Residue replacements in a nanobody against a maleylpyruvate isomerase family enzyme

The target is a mycothiol-dependent enzyme of the maleylpyruvate isomerase family, from an unclassified Cryobacterium.

Target sequence: MDFLTELHSLTGHFEADIRSTDLSKSTAALRWSGLDLVAHLGEVHRWAAEVVRTGHRAGRENVPQLDGDPTEWYSRSRGELLDLLDRTDPAKPVWTHQRSQRTARYWHRRQTHETLVHLWDLRSVTDASAAAPAEASPALWVDTVDELFEVFATKRAEQEGVSLPAPLRIIATDHRRTWTIHPDFSCEPVAVGRRGAAVTGTAGDLALFAWGRLAPASDRLRVDGDASVVDVFRRARIRP

Starting nanobody, numbered sequentially: EVQLVESGGGLVQAGGSLRLSCVASGISLGNRRQAWYRQPPGNERDWVATIIQTLALYADSVKGRFTVSRDNAKNTLYLQMNSLEPEDTATYYCWDFSRRIWGQGTLVTVSS

The two are predicted to dock like this:
């Protein structure tokens, strides 16, 4: 998967959508203002660029803040990130959230999924029932779920002292992928057992569900088994 | 330890005014991004106002009536609430985006 190509596309769609969005309205899931969403994503882009440029962890509080027109400011943030990533050897050693992937290539993937999920958040300002962005293939949405469990979920679950009461299966209808999430939030990319609960949907809807955007009660998802497992999963603070 | 502590809530009649304060400790508010949110009884927490550097943005329901401001010398975020309506009844929280922390909230009750 070429995450850098996806990042160019998704940041372009996000930028274009800013112009047609009332930023004084709130996102459906995060309940942030649209302005705060734009400011956040631009800040994250600049932060990622600083980390890649220096190779070292940077504080988010030190990046330039939104000033002036939000669209123009986001466009500059996007440009800074993409120009840097396009010119940087993907193998360059840099700090990352993941010790096993301490190169610039990590930031291609991380920024792609950050942008993709927030593209939905931006569209949810206008339509709380917005579909998963069709700009991403099922394969890219599958990787959005994979990233959560590979990079974030187990560490955050341990830090927060949370566990599932039973396993949760996540079953894609438009891709071959199935996940089994164990009580410690570790993940196997196969169906294991039938205890606990299962959530079935398209890869895009499953990614939105896994990232806390799409509620289990949505008619876009089918929930089988012990619904309390799904409720615990939804409320768990496992997401960055 | 980073903390945000809201104060200034209370009971006020419709048409009245209140000023809420959010005192930060363990973090400098500076020109960074902070917001006020409110949670009406039995409802979700909703965005009220954001301050970023010199820019302030308001939810439509409070625009023209509420003003967000910051005093960096006191490390305090303010919300001036004028022309209060019963629909403004809520617990008000301050939020710091960089540390992703809430205060404990201050209750505002607007009686008719």
């Amino acid at each position: 998967m070429d995450f850098l190509t996806e990042l160019h596309s998704l940041t372009g769609h996000f930028e274009a959508d800013i112009r047609s969005t009332d930023l004084s309205k709130s996102t459906a899931a995060l309940r942030w203002s649209g302005l705060d969403l734009v400011a956040h994503l631009g800040e994250v882009h600049r932060w990622a660029a600083e980390v890649v440029r220096t190779g070292h962890r940077a504080g988010r509080e030190n990046v330039p803040q939104l000033d002036g027109d939000p669209t123009e400011w986001y466009s500059r943030s996007r440009g800074e990130l993409l120009d840097l990533l396009d010119r940087t050897d993907p193998a360059k050693p840099v700090w990352t959230h993941q010790r096993s992937q301490r190169t610039a290539r990590y930031w291609h993937r991380r920024q792609t999924h950050e942008t993709l999920v927030h593209l939905w958040d931006l569209r949810s300002v206008t339509d709380a029932s917005a579909a998963a962005p069709a700009e991403a293939s099922p394969a890219l949405w599958v990787d959005t779920v994979d990233e959560l469990f590979e990079v974030f979920a187990t560490k955050r679950a341990e830090q927060e002292g949370v566990s599932l009461p039973a396993p949760l299966r996540i079953i894609a209808t438009d891709h071959r992928r199935t996940w089994t999430i164990h009580p410690d939030f570790s993940c196997e990319p196969v169906a294991v057992g039938r205890r606990g609960a299962a959530v079935t949907g398209t890869a895009g809807d499953l990614a939105l569900f896994a990232w806390g955007r799409l509620a289990p009660a949505s008619d876009r998802l089918r929930v089988d088994g012990d619904a309390s497992v799904v409720d615990v999963f939804r409320r768990a603070r496992i997401r960055p | 330890e980073v903390q945000l502590v809201e104060s200034g809530g209370g009971l006020v009649q419709a048409g009245g005014s209140l000023r809420l304060s959010c005192v930060a400790s363990g973090i400098s508010l500076g020109n960074r991004r902070q917001a006020w949110y409110r949670q009406p009884p039995g409802n979700e927490r909703d965005w009220v106002a954001t301050i970023i550097q010199t820019l302030a943005l308001y939810a439509d329901s409070v625009k023209g009536r509420f003003t967000v401001s910051r005093d960096n010398a006191k490390n305090t975020l303010y919300l001036q609430m004028n022309s209060l309506e019963p629909e403004d009844t809520a617990t008000y929280y301050c939020w710091d985006f960089s540390r992703r922390i809430w205060g404990q909230g201050t209750l505002v009750t607007v009686s008719s």

All structures and outcomes here come from computation rather than experiment.

The first trial makes the replacement L55→V in the binder's CDR2, where leucine grazes target L35 and L66. Following this change, predicted binding is reduced. The variant cannot be placed reliably on the target, so contacts offer no explanation. The starting design remains the baseline, the best design so far.

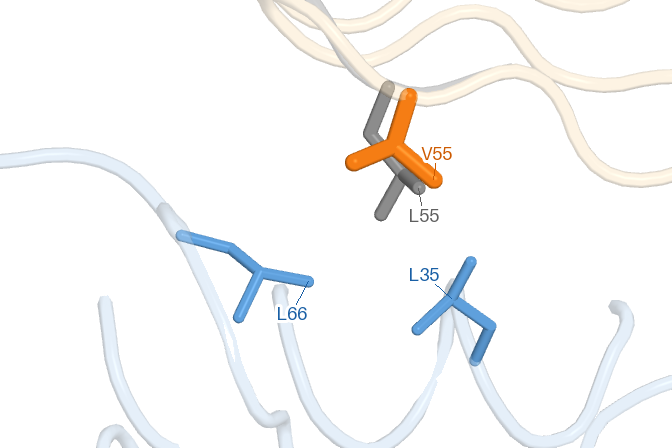
L55→V beside target L35 and L66, with the old side chain gray, the new one orange and target residues blue. These views use one predicted model apiece and draw its polar contacts as dashes; the text counts only contacts that most of the models share.

Consider Q53→N, also in CDR2, where glutamine lightly contacts target Q65 and L66. Relative to the baseline, predicted affinity is raised. Asparagine forms a hydrogen bond to the backbone of target L66, probably because an amide on a shorter side chain sits at a better distance from this loop. N53 joins the baseline.

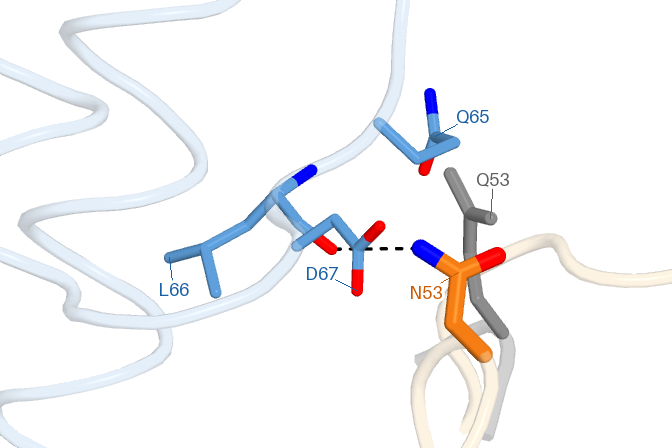
Q53→N with target Q65, L66 and D67.

The third trial, S98→L, replaces a CDR3 serine that has no stable contact with the target. In the model, this variant seems to bind far more strongly than the baseline. Leucine rests against target R60 and E61, whose charged side chains also have hydrocarbon stretches that plausibly suit a nonpolar partner. Elsewhere, binder Y37 gains a hydrogen bond to the backbone of target R31 and binder F97 meets target W32, while binder R32 loses a hydrogen bond to the backbone of target E61. L98 is carried forward.

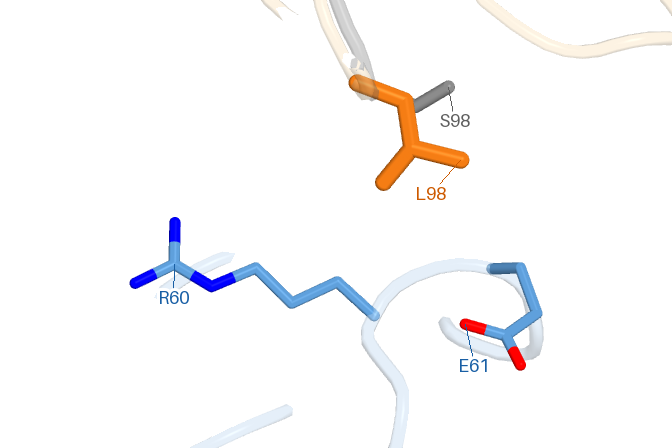
S98→L with target R60 and E61.

The fourth trial makes G30→K in CDR1, at a glycine with no lasting target contact. The expectation from modelling is that this leaves binding essentially unchanged. Lysine finds no partner either, suggesting that the position lies outside the interface. Binder R32 loses its contact with target Q65 at little apparent cost, and the baseline keeps G30.

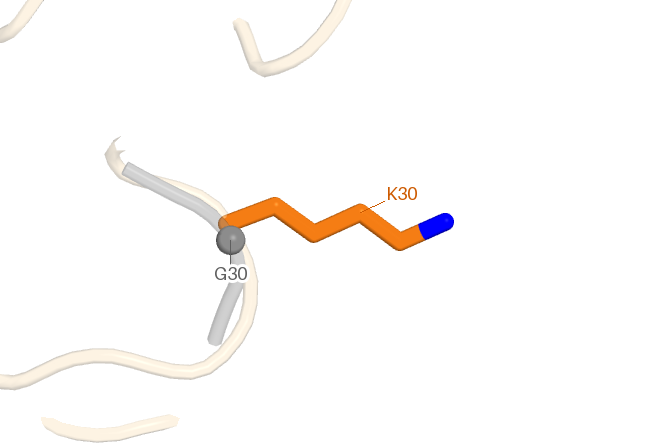
G30→K, with no target residue near enough to be drawn.

The fifth trial combines R32→N, L55→I and L98→A. In the baseline, binder R32 lies against target E61 and Q65, binder L55 skims target L35 and L66, and binder L98 meets target R60 and E61. Following these replacements, predicted binding is greatly reduced.

Binder N32 only brushes the arginine's partners, I55 stays marginal, and A98 keeps target E61 but no longer reaches target R60. The binder Y37 and F97 contacts that arrived with leucine also vanish. This fits a need for bulk at position 98, although the loss cannot be assigned to one replacement. None is kept.

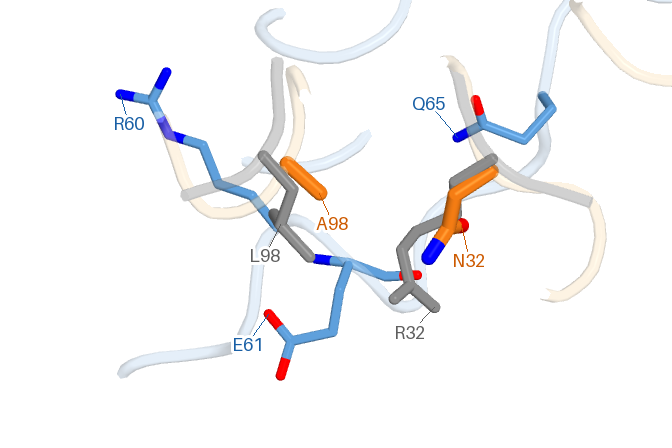
L98→A and R32→N with target R60, E61 and Q65.

Consider next I52→E in CDR2, where isoleucine nestles against target L35 and L66. Relative to the baseline, computed affinity is sharply lowered. No dependable pose emerges, but a likely cause is the cost of taking a carboxylate out of water and placing it between leucines that cannot compensate for its charge. The baseline stands.

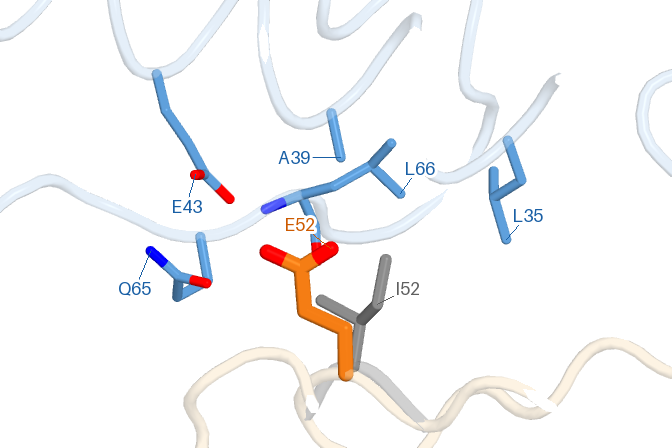
I52→E laid onto the earlier design's pose, with target L35, A39, E43, Q65 and L66.

The seventh trial combines N53→F, A59→L and R100→P. The binder's asparagine bonds to the backbone of target L66, its alanine grazes target S24, and its arginine lightly contacts target W32, H40 and P240. It seems from the prediction that this variant binds less strongly than the baseline.

Binder F53 leans on target D67, but its ring cannot supply the hydrogen bond, and L59 and P100 make no persistent contacts. Binder Y37 and R45 lose their hydrogen bonds to target R31. New ones, from binder R32 to the backbone of target E61 and from binder D46 to target S26, apparently do not compensate. The individual effects are unresolved, and all three replacements are dropped.

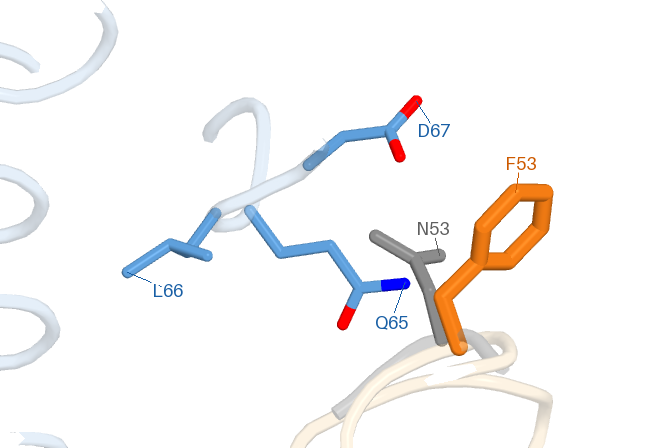
N53→F with target Q65, L66 and D67.

The eighth trial makes I52→V, T54→S and L57→A, all in CDR2. Binder I52 sits against target L35 and L66, binder T54 has no regular partner, and binder L57 rests on target S24 and L35. The prediction is that this combination strengthens binding.

Valine retains target L66, serine brushes target D67, and alanine keeps faint contact with target L35. Meanwhile, the backbone of binder R33 gains a hydrogen bond to target Q65, binder N53 adds one to that residue's backbone, and binder E44 settles against target R31. Smaller side chains may let the binder seat more closely, though no single replacement can take the credit. All three enter the baseline.

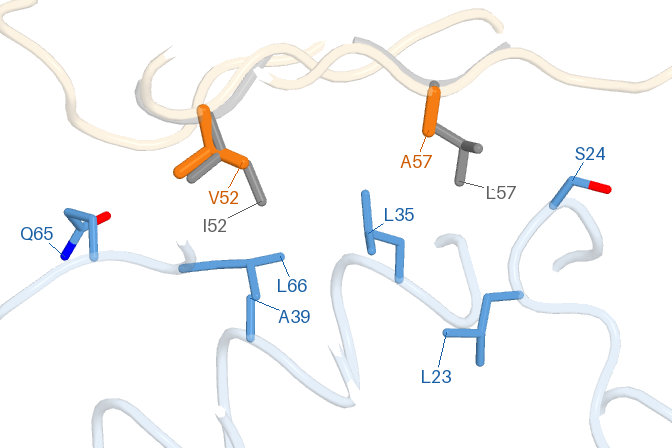
I52→V and L57→A with target L23, S24, L35, A39, Q65 and L66.

The ninth trial, R32→Q, replaces the CDR1 arginine that lies along target E61 and Q65. Following this replacement, modelled binding is essentially unaltered. Glutamine keeps the contact with target Q65 and forms a hydrogen bond to the backbone of target E61, while binder R33 loses its backbone bond to target Q65. The gain and loss may cancel. The baseline retains R32.

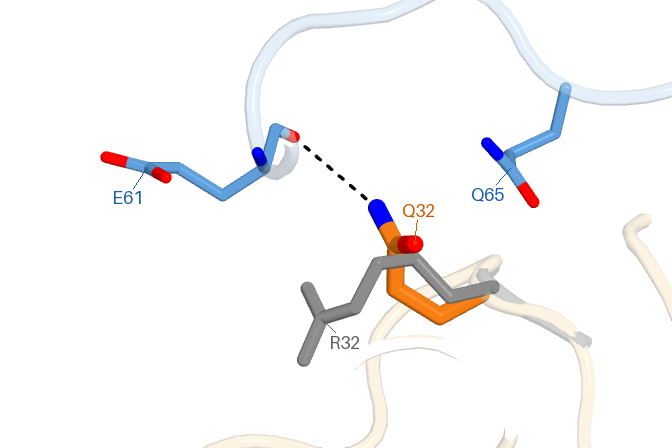
R32→Q with target E61 and Q65.

Now consider F97→L in CDR3, where the ring presses against target W32 and D36. Relative to the baseline, predicted affinity is much lower. Leucine still meets target W32 but loses D36, and the binder's framework residues Y37, E44 and R45 each lose an interaction with target R31. The broad aromatic ring may help hold the binder in the orientation those contacts need. F97 stays.

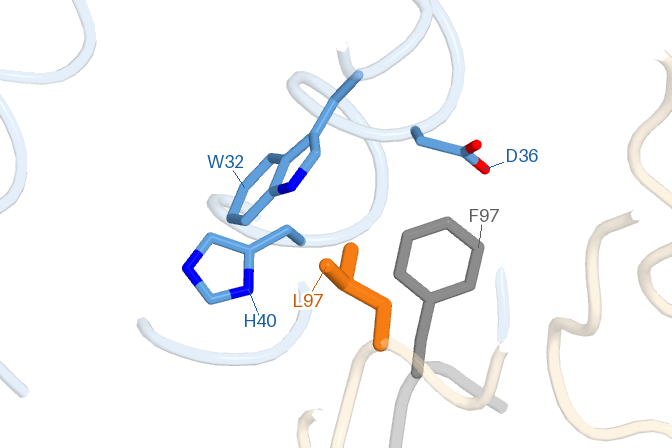
F97→L with target W32, D36 and H40.

The eleventh trial makes R33→K in CDR1. This arginine forms salt bridges with target D36 and E43, lies against target D36 and A39, and bonds through its backbone to target Q65. In the model, the lysine variant seems to bind far less strongly than the baseline. Its placement is uncertain, but positive charge alone appears insufficient. Arginine's wide guanidinium group can probably span both acidic residues on the target helix in a way that lysine's single amino group cannot. R33 is retained.

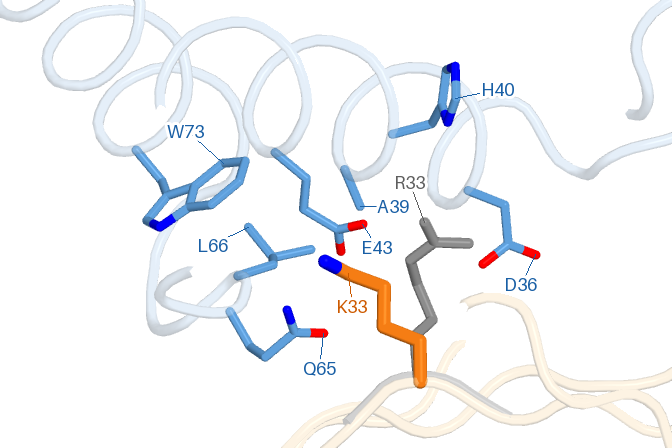
R33→K laid onto the earlier design's pose, with target residues including D36, A39, E43 and Q65.

The twelfth trial, T50→V, replaces a CDR2 threonine that sits against target D36 and forms a hydrogen bond with it. The computed expectation is that this greatly weakens binding. Valine only skims target S33 and L35. Binder R33 loses its backbone bond to target Q65, and binder E44 and R45 lose interactions with target R31. Since valine is nearly threonine's shape, with a methyl in place of the hydroxyl, the missing bond to target D36 is the likely cause. The baseline keeps T50.

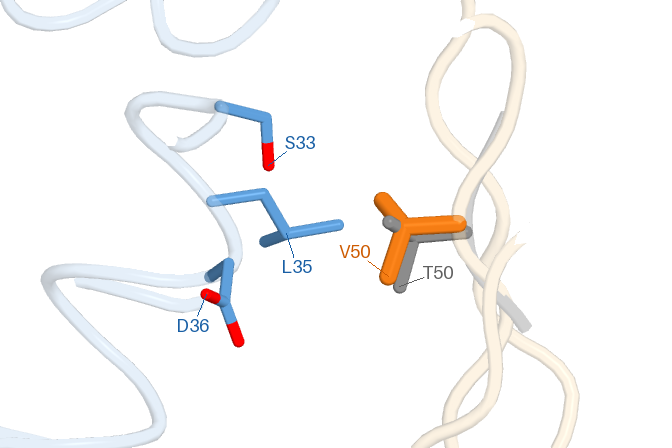
T50→V with target S33, L35 and D36.

The thirteenth trial makes R100→M in CDR3, where arginine has only glancing contact with target W32, H40 and P240. Following this replacement, predicted binding is about the same. Methionine lies more firmly against target W32, so the contacts alone do not explain the lack of a gain. R100 remains.

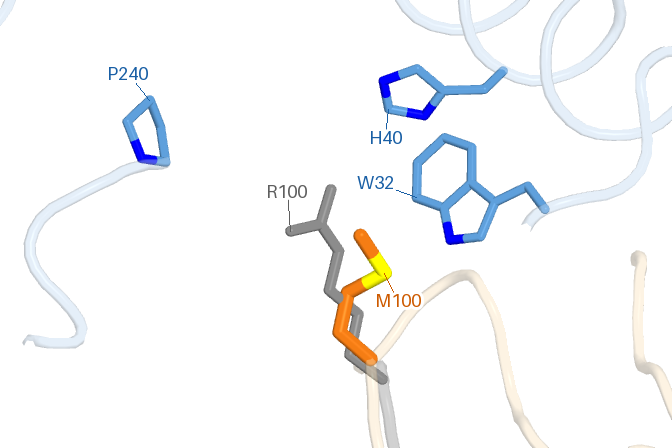
R100→M with target W32, H40 and P240.

Consider N31→Y, Y58→D and F97→N together. Binder N31 brushes target Q65, binder Y58 grazes target S24, and binder F97 rests on target W32 and D36. Relative to the baseline, predicted affinity is greatly lowered. The model yields no trustworthy arrangement for this variant. Losing the ring at position 97 is a plausible cause, given the result for leucine there, but the other replacements may contribute. None is carried forward.

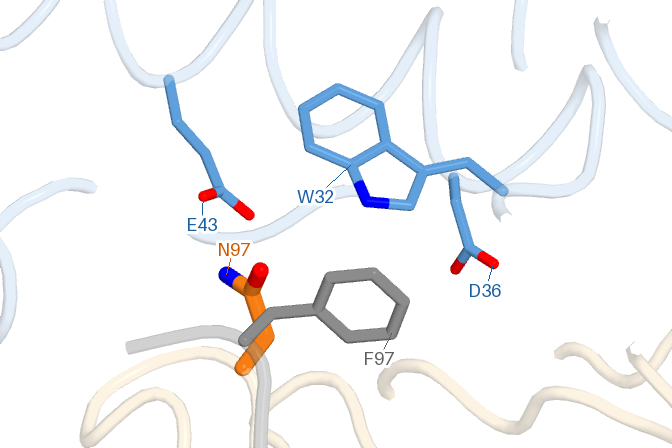
F97→N with target W32, D36 and E43.

The best design overall is the one from the eighth trial, carrying I52→V, Q53→N, T54→S, L57→A and S98→L. It is predicted to bind far more strongly than the starting nanobody, and its interface is modelled with confidence.

Final sequence: EVQLVESGGGLVQAGGSLRLSCVASGISLGNRRQAWYRQPPGNERDWVATIVNSLAAYADSVKGRFTVSRDNAKNTLYLQMNSLEPEDTATYYCWDFLRRIWGQGTLVTVSS

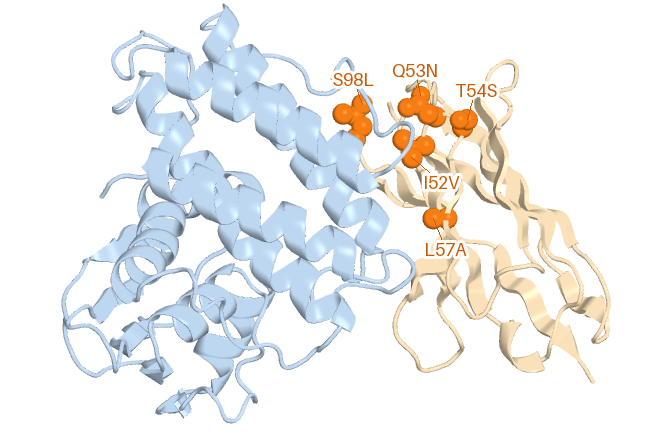
The whole final complex, with the target pale blue, the binder pale orange and the side chains that differ from the start as orange spheres.

Against this target, the predictions favor a binder built around target D36 and its neighbors. They call for arginine at binder position 33 to bridge target D36 and E43, threonine at 50 to offer target D36 a hydroxyl, and phenylalanine at 97 to cover target W32 and D36. Around that core, they favor a sizeable nonpolar residue such as leucine at 98, against target R60 and E61, and a short amide at 53 to reach the backbone of target Q65 and L66. Compact binder residues V52, S54 and A57 are favored as a group.

The binder's framework also takes part, although these positions were not varied: Y37, E44, R45 and D46 engage target R31, W47 meets target S24 and S33, and D60 pairs with target K25. Binder positions 30, 32 and 100 tolerate lysine, glutamine and methionine respectively, without predicted benefit. The predictions argue against a negative charge at 52, valine at 55, and even conservative-looking replacements that remove the guanidinium at 33, the hydroxyl at 50 or the ring at 97.